# Antibody Fv variants against an ACT domain-containing protein

The target was an ACT domain-containing protein from Candidatus Bathyarchaeota archaeon.

Target sequence: MENEVVVIAVGKDKPGLVAGVTTMISKLKGNIEEMDQVVLRDVFVMSLLIKFLDSENLREPEELKEALISQGEKIGLKVHIYPLKDL

Starting Fv, numbered sequentially along each chain: VH: QVQLVQSGAEVKKPGASVKVSCKASGYTFTDYDINWMRQAPGQGLEWMGWIWTKYGNPTYADKFQGRVTFTLDTSISTAYMELSRLRSDDTAVYYCARDNNEADYPAVRLDIWGQGTLVTVSS VL: DVVMTQSPLSLPVTLGQPASISCRSSQSSLQNRNGSAIHWYLQKPGQSPQLLIYLESYRFSGVPDRFSGSGSGTDFTLKISRVEAEDVGVYYCMQVLQAPFTFGQGTKLEIK

All structures and binding outcomes here were predicted by modelling, not measured.

## Heavy-chain p.Trp52Phe + light-chain p.Ser36Met + p.Val96Ala

Heavy-chain p.Trp52Phe + light-chain p.Ser36Met + p.Val96Ala — predicted call: far better than the start. In CDR-H2, Phe52 kept tryptophan's packing against target Lys27, Leu28 and Gln71, while heavy-chain Trp50 gained contact with target Thr23. The smaller ring may have let its neighbours settle closer. Neither light-chain position made much contact, but their contribution could not be excluded. This variant became the baseline, the design on which further mutations were made and judged.

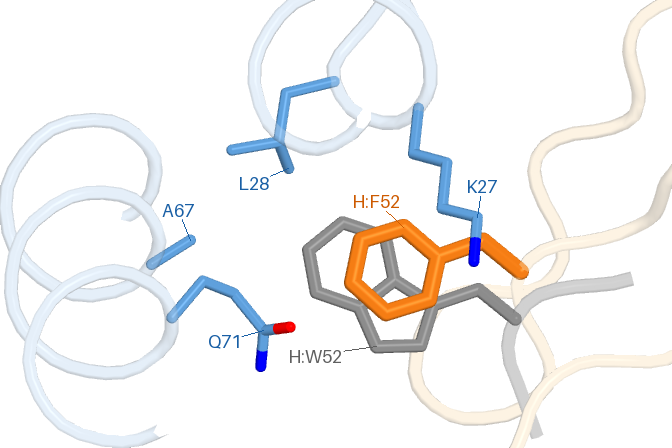
Heavy-chain p.Trp52Phe, with the old side chain gray, the new one orange, and target Lys27, Leu28 and Gln71 blue. Throughout, dashed lines are the polar contacts of just the one model drawn; the text counts only contacts that most of the models share.

## Heavy-chain p.Ala103Leu

Predicted binding after heavy-chain p.Ala103Leu: greatly reduced. This CDR-H3 residue kept its backbone hydrogen bond to target Lys14 and gained packing against Ile75, but lost its backbone pairing with Lys74. The bulkier side chain probably displaced the loop.

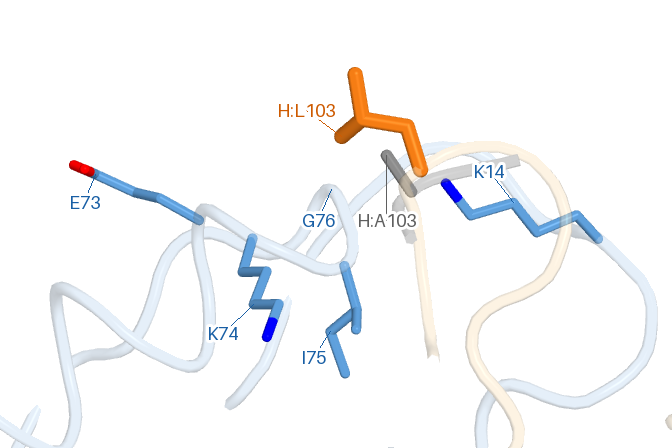
Heavy-chain p.Ala103Leu beside target Lys14, Lys74 and Ile75.

## Heavy-chain p.Asn101Gly + p.Asp104Pro

Taken together, heavy-chain p.Asn101Gly + p.Asp104Pro appeared to disfavor modelled binding. Asn101 had hydrogen-bonded to target Lys74 and rested against Ile75, which glycine only grazed. Position 104 stayed peripheral, but heavy-chain Ala103 lost its bond to target Lys14. Either mutation could have reshaped CDR-H3.

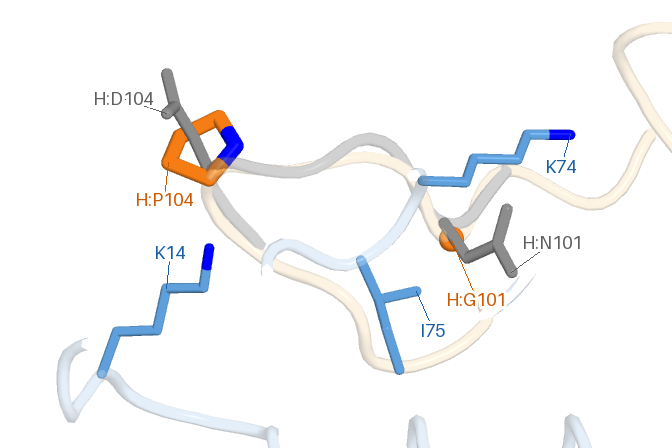
Heavy-chain p.Asn101Gly + p.Asp104Pro with target Lys14, Lys74 and Ile75.

## Heavy-chain p.Lys54Arg + p.Asn101Arg + light-chain p.Asn34Phe

The read on heavy-chain p.Lys54Arg + p.Asn101Arg + light-chain p.Asn34Phe: probably a loss in predicted affinity. Arg101 hydrogen-bonded to target Gln71 but brought positive charge near Lys27 and Lys74, a likely repulsion. In CDR-L1, Phe34 leaned on target Asp13, giving up asparagine's bond to the Leu17 backbone and its packing against Val18. Arg54 made no lasting contact.

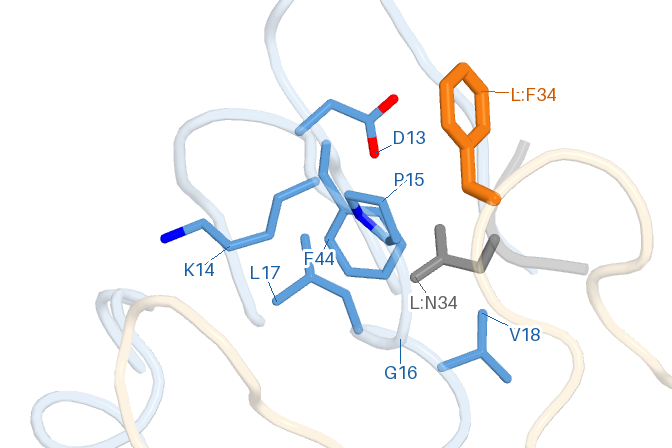
Light-chain p.Asn34Phe near target Asp13, Leu17 and Val18.

## Light-chain p.Phe101Val

Light-chain p.Phe101Val — predicted call: worse. The CDR-L3 phenylalanine had only brushed target Thr23, and valine made no stable contact. Heavy-chain Asp33 and Tyr55 lost packing against target Lys27 and Leu58, respectively, so the ring may have supported the heavy chain's position.

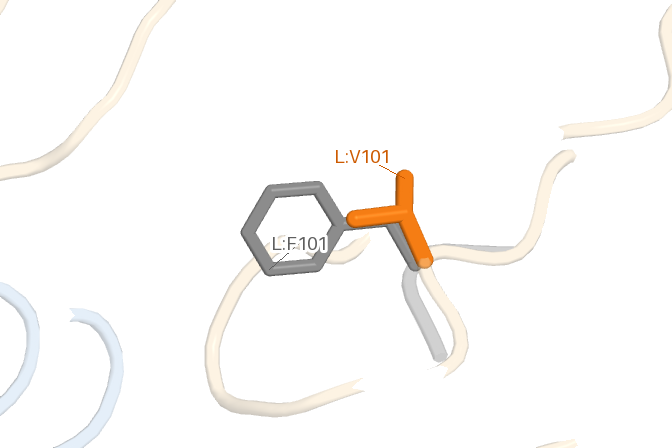
Light-chain p.Phe101Val, with the old binder overlaid on the new pose and no target residue close enough to draw.

## Heavy-chain p.Ala103Pro + light-chain p.Leu30Arg

Predicted binding after heavy-chain p.Ala103Pro + light-chain p.Leu30Arg: sharply reduced, with no reliable bound arrangement. Ala103 had bonded through its backbone to target Lys14 and Lys74, and Leu30 had packed against target Met35. Proline's missing amide hydrogen or arginine's charge could each have been responsible.

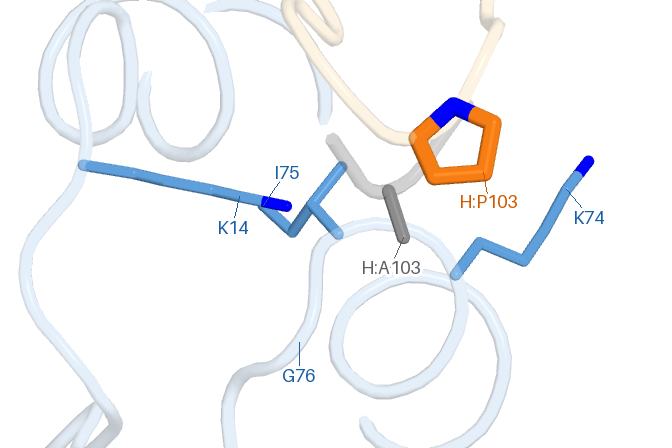
Heavy-chain p.Ala103Pro with target Lys14, Lys74 and Ile75.

## Light-chain p.Ala37Val

Taken on its own, light-chain p.Ala37Val appeared to strongly disfavor modelled binding. Valine in CDR-L1 packed against target Ala19, which alanine had only skimmed, while heavy-chain Tyr55 and Asn57 lost contacts. A branched side chain against this helix may have shifted the whole Fv.

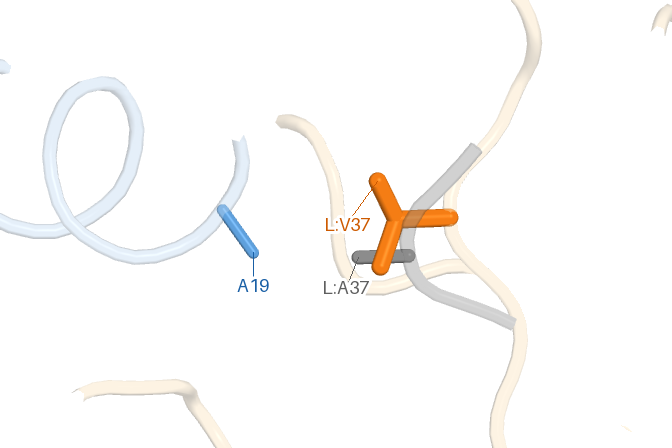
Light-chain p.Ala37Val beside target Ala19, with the old binder overlaid on the new pose.

## Heavy-chain p.Asp31Glu + p.Pro58Gln + p.Pro106Asp

The read on heavy-chain p.Asp31Glu + p.Pro58Gln + p.Pro106Asp: probably a large loss in predicted affinity. The complex could not be modelled with confidence. Pro106 had nestled among target Lys14, Gly16, Leu17 and Ile75, where burying a carboxylate would plausibly be costly. The backbones of Asp31 and Pro58 had bonded to target Lys74 and Lys29, respectively, so those mutations could also have mattered.

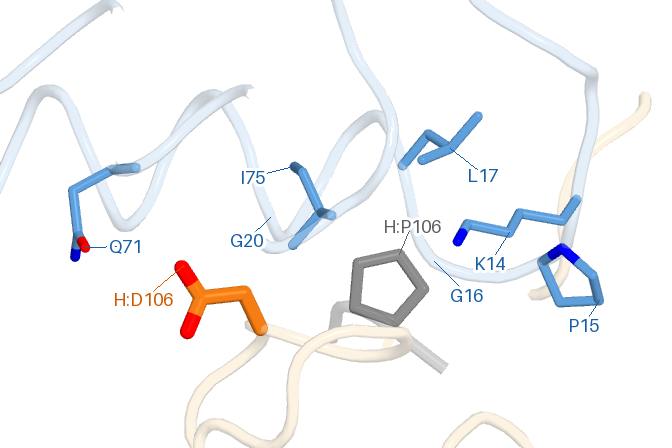
Heavy-chain p.Pro106Asp among target Lys14, Gly16, Leu17 and Ile75.

## Heavy-chain p.Trp50Glu + light-chain p.Gln31Leu

Heavy-chain p.Trp50Glu + light-chain p.Gln31Leu — predicted call: far worse, with the Fv's placement uncertain. Trp50 had covered Thr23, Ser26 and Lys27 on a target helix, whereas Gln31 had scarcely reached target Gln37. Losing the broad aromatic surface seemed the likelier cause, though it was not tested alone.

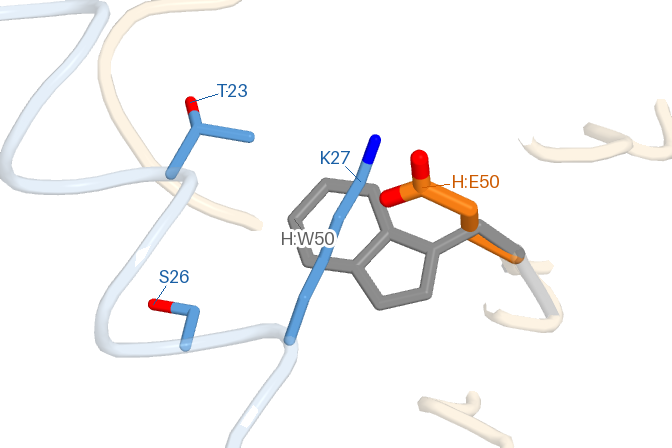
Heavy-chain p.Trp50Glu overlaid on the earlier pose, with target Thr23, Ser26 and Lys27.

## Light-chain p.Gly35Asp

Predicted binding after light-chain p.Gly35Asp: improved. Where glycine had made no lasting contact, aspartate packed against target Pro15 and hydrogen-bonded to the Gly16 backbone. Backbone amides just before a helix are often good partners for a carboxylate. Light-chain Arg33 also gained packing against target Val18 and Phe44, suggesting a better-seated CDR-L1. The mutation joined the baseline.

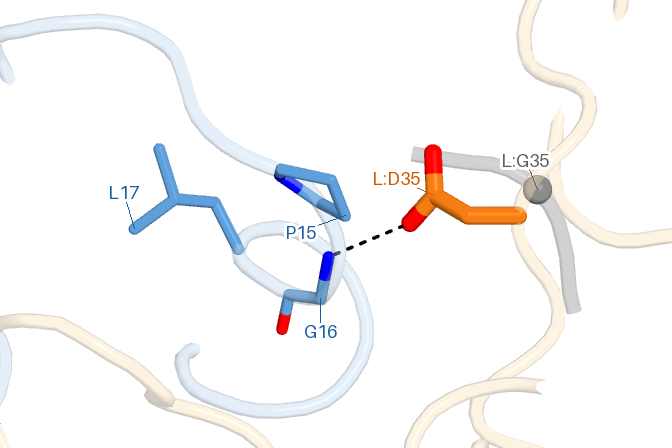
Light-chain p.Gly35Asp beside target Pro15, Gly16 and Leu17.

## Heavy-chain p.Tyr55Val + p.Glu102Tyr

Taken together, heavy-chain p.Tyr55Val + p.Glu102Tyr appeared to weaken modelled binding greatly. Tyr55 had lain against target Leu58 and Ala67, while valine, presumably too short, only grazed Arg59. Position 102 remained at the fringe of target Lys74 and Ile75, and its contacts did not reveal its part in the loss.

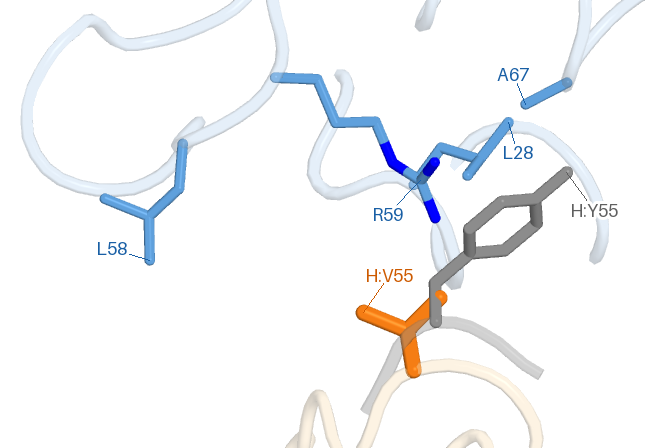
Heavy-chain p.Tyr55Val near target Leu58, Arg59 and Ala67.

## Heavy-chain p.Asp33Trp + p.Asn57Ile + p.Asn101Val

The read on heavy-chain p.Asp33Trp + p.Asn57Ile + p.Asn101Val: probably a steep drop in predicted affinity. In CDR-H1, Trp33 gained a hydrogen bond to target Gln71 but gave up the salt bridge to Lys27, which heavy-chain Phe52 also stopped packing against. Val101 traded a hydrogen bond to target Lys74 for packing, and Ile57 met target Lys29. The added packing apparently could not replace the polar contacts.

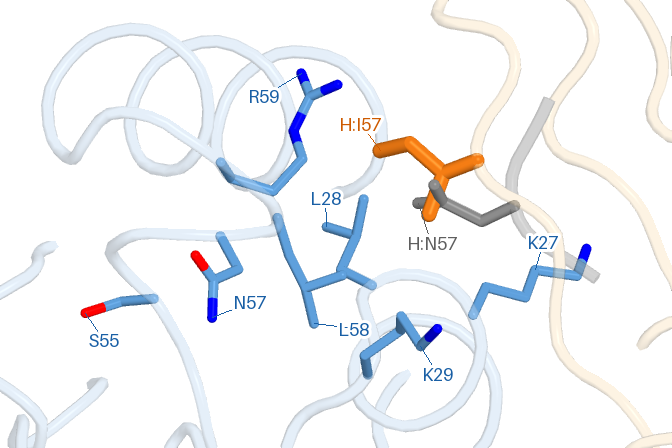
Heavy-chain p.Asn57Ile near target Lys27, Leu28, Lys29 and Leu58.

## Heavy-chain p.Trp50Thr + p.Phe52Thr + p.Gly56Asn

Heavy-chain p.Trp50Thr + p.Phe52Thr + p.Gly56Asn — predicted call: worse. The threonines still touched target Lys27 but lost the rings' packing against Thr23, Ser26, Leu28 and Gln71. Position 56 stayed uninvolved. New contacts nearby, including a hydrogen bond from heavy-chain Thr59 to the target Ser26 backbone, may have cushioned the loss.

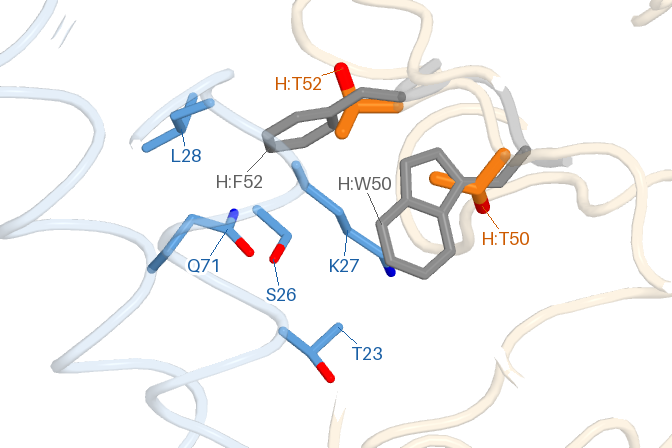
Heavy-chain p.Trp50Thr + p.Phe52Thr with target Thr23, Ser26, Lys27, Leu28 and Gln71.

## Heavy-chain p.Pro106Met

Predicted binding after heavy-chain p.Pro106Met: greatly reduced. Methionine kept target Ile75 and reached Gly20 but left Lys14, Gly16 and Leu17. Heavy-chain Asp31 and Asn101 lost hydrogen bonds to target Lys74, as did heavy-chain Ala103 to target Lys14. Proline's compact, rigid ring probably both fitted this site and shaped CDR-H3.

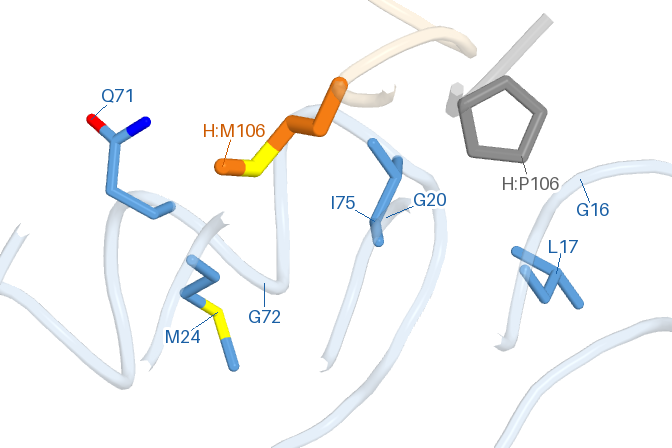
Heavy-chain p.Pro106Met among target Gly16, Leu17, Gly20 and Ile75.

## Heavy-chain p.Asp33Gln + p.Phe52Asn + p.Ala107Ile

Taken together, heavy-chain p.Asp33Gln + p.Phe52Asn + p.Ala107Ile appeared to strongly disfavor modelled binding, and no dependable complex emerged. Target Lys27 was deprived of a salt-bridge partner in Asp33 and an aromatic neighbour in Phe52. Isoleucine may also have crowded target Gly16, Ala19 and Gly20, which alanine had lightly touched.

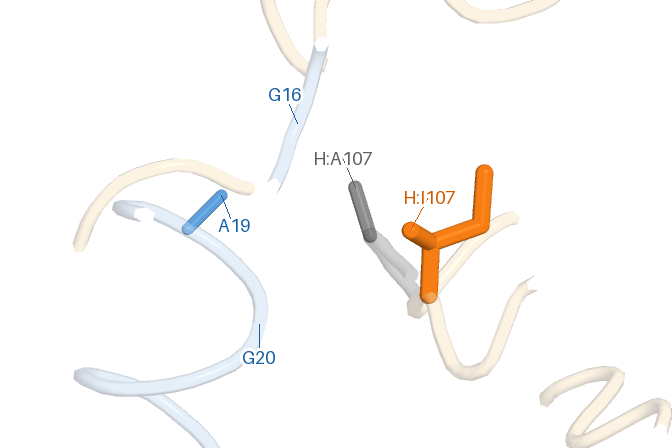
Heavy-chain p.Ala107Ile overlaid on the earlier pose, with target Gly16, Ala19 and Gly20.

## Heavy-chain p.Asn57Ile + p.Asp99Gly

The read on heavy-chain p.Asn57Ile + p.Asp99Gly: probably a gain in predicted affinity. Ile57 replaced glancing contacts with packing against target Lys29. Gly99 gave up a salt bridge to target Lys27, and heavy-chain Asn101 lost its bond to target Lys74, so the contacts explained the gain only partly. Heavy-chain Asp33, absent from the earlier Ile57 variant, may have been partner enough for Lys27. Both mutations entered the baseline, their separate effects unknown.

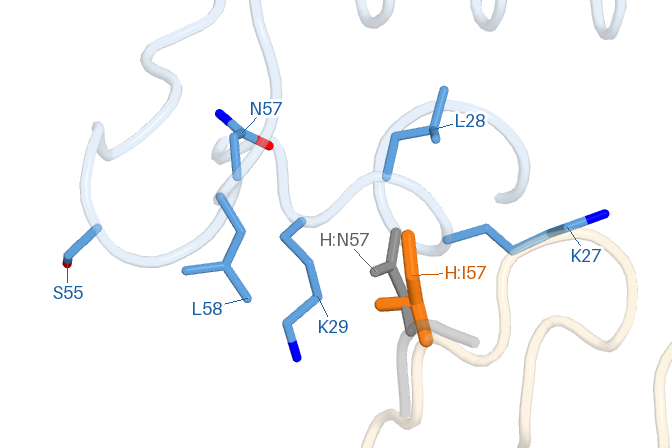
Heavy-chain p.Asn57Ile beside target Lys27, Leu28 and Lys29.

## Heavy-chain p.Phe52Leu + light-chain p.Leu30Ser + p.Leu97Val

Heavy-chain p.Phe52Leu + light-chain p.Leu30Ser + p.Leu97Val — predicted call: far worse. Leu52 kept target Lys27 but lost Leu28 and Gln71. Ser30 gave up packing against target Val18 and the Met35–Gln37 strand. Val97 rested on target Thr22, without leucine's backbone bond to it or its contact with Ala19. The smaller side chains probably left the interface underfilled, and heavy-chain Ala103 also lost its backbone bonds.

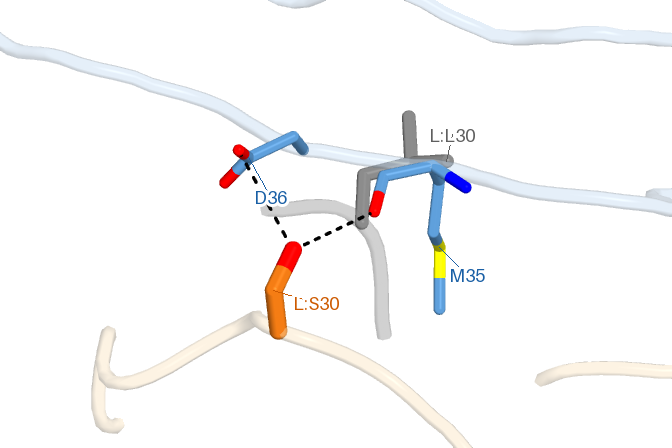
Light-chain p.Leu30Ser near target Met35 and Asp36, with the old binder overlaid on the new pose.

## Heavy-chain p.Glu102Phe + light-chain p.Leu30His + p.Arg33Leu

Predicted binding after heavy-chain p.Glu102Phe + light-chain p.Leu30His + p.Arg33Leu: sharply reduced. Arg33 had formed a salt bridge with target Asp13 and hydrogen bonds to Gln37 and the Lys14 backbone; leucine retained only packing against Val18. His30 disengaged from the target. Phe102 gained packing against target Gln71 and Lys74, but heavy-chain Asp31 and Ala103 lost their backbone bonds. Any of these mutations could have contributed.

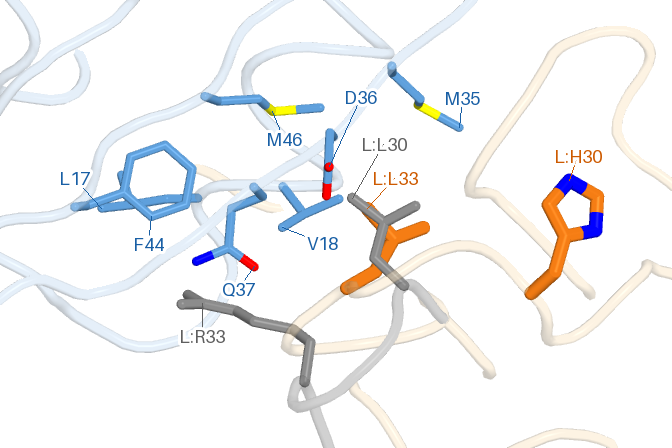
Light-chain p.Leu30His + p.Arg33Leu with target Val18, Met35, Gln37 and Phe44.

## Final design

The best design carried heavy-chain p.Trp52Phe + p.Asn57Ile + p.Asp99Gly and light-chain p.Gly35Asp + p.Ser36Met + p.Val96Ala. It was predicted to bind far better than the start, with a confidently modelled interface.

Final sequence: VH: QVQLVQSGAEVKKPGASVKVSCKASGYTFTDYDINWMRQAPGQGLEWMGWIFTKYGIPTYADKFQGRVTFTLDTSISTAYMELSRLRSDDTAVYYCARGNNEADYPAVRLDIWGQGTLVTVSS VL: DVVMTQSPLSLPVTLGQPASISCRSSQSSLQNRNDMAIHWYLQKPGQSPQLLIYLESYRFSGVPDRFSGSGSGTDFTLKISRVEAEDVGVYYCMQALQAPFTFGQGTKLEIK

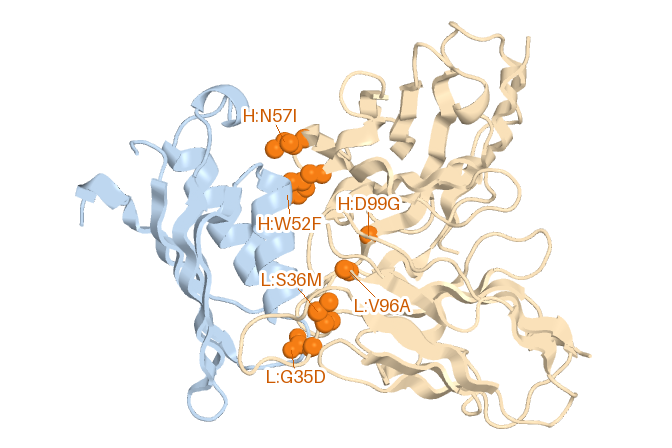
The final complex, with the target pale blue, the binder pale orange and side chains that differ from the start as orange spheres.

## What the predictions favored

On the heavy chain, the predictions favored aromatic Trp50 and Phe52 around target Lys27, acidic Asp33 to pair with its charge, and Tyr55 against target Ala67. Hydrophobic Ile57 beside target Lys29 was favored in combination with Gly99. CDR-H3 did best with small Ala103, its backbone bonded to target Lys14 and Lys74, and compact Pro106 against target Leu17 and Ile75.

On the light chain, they favored hydrophobic Leu30 on the target's Met35–Gln37 strand and Leu97 against target Ala19. Charged Arg33 and Asp35 engaged the target's Asp13–Gly16 loop.

The clearest changes to avoid were extra bulk at heavy-chain 103 or light-chain 37, a long flexible replacement for heavy-chain Pro106, and a smaller residue for light-chain Phe101. Combined mutations also argued against removing the CDR-H2 aromatics or placing positive charge near target Lys27 and Lys74. New packing often failed to improve predicted binding when established contacts were lost with it.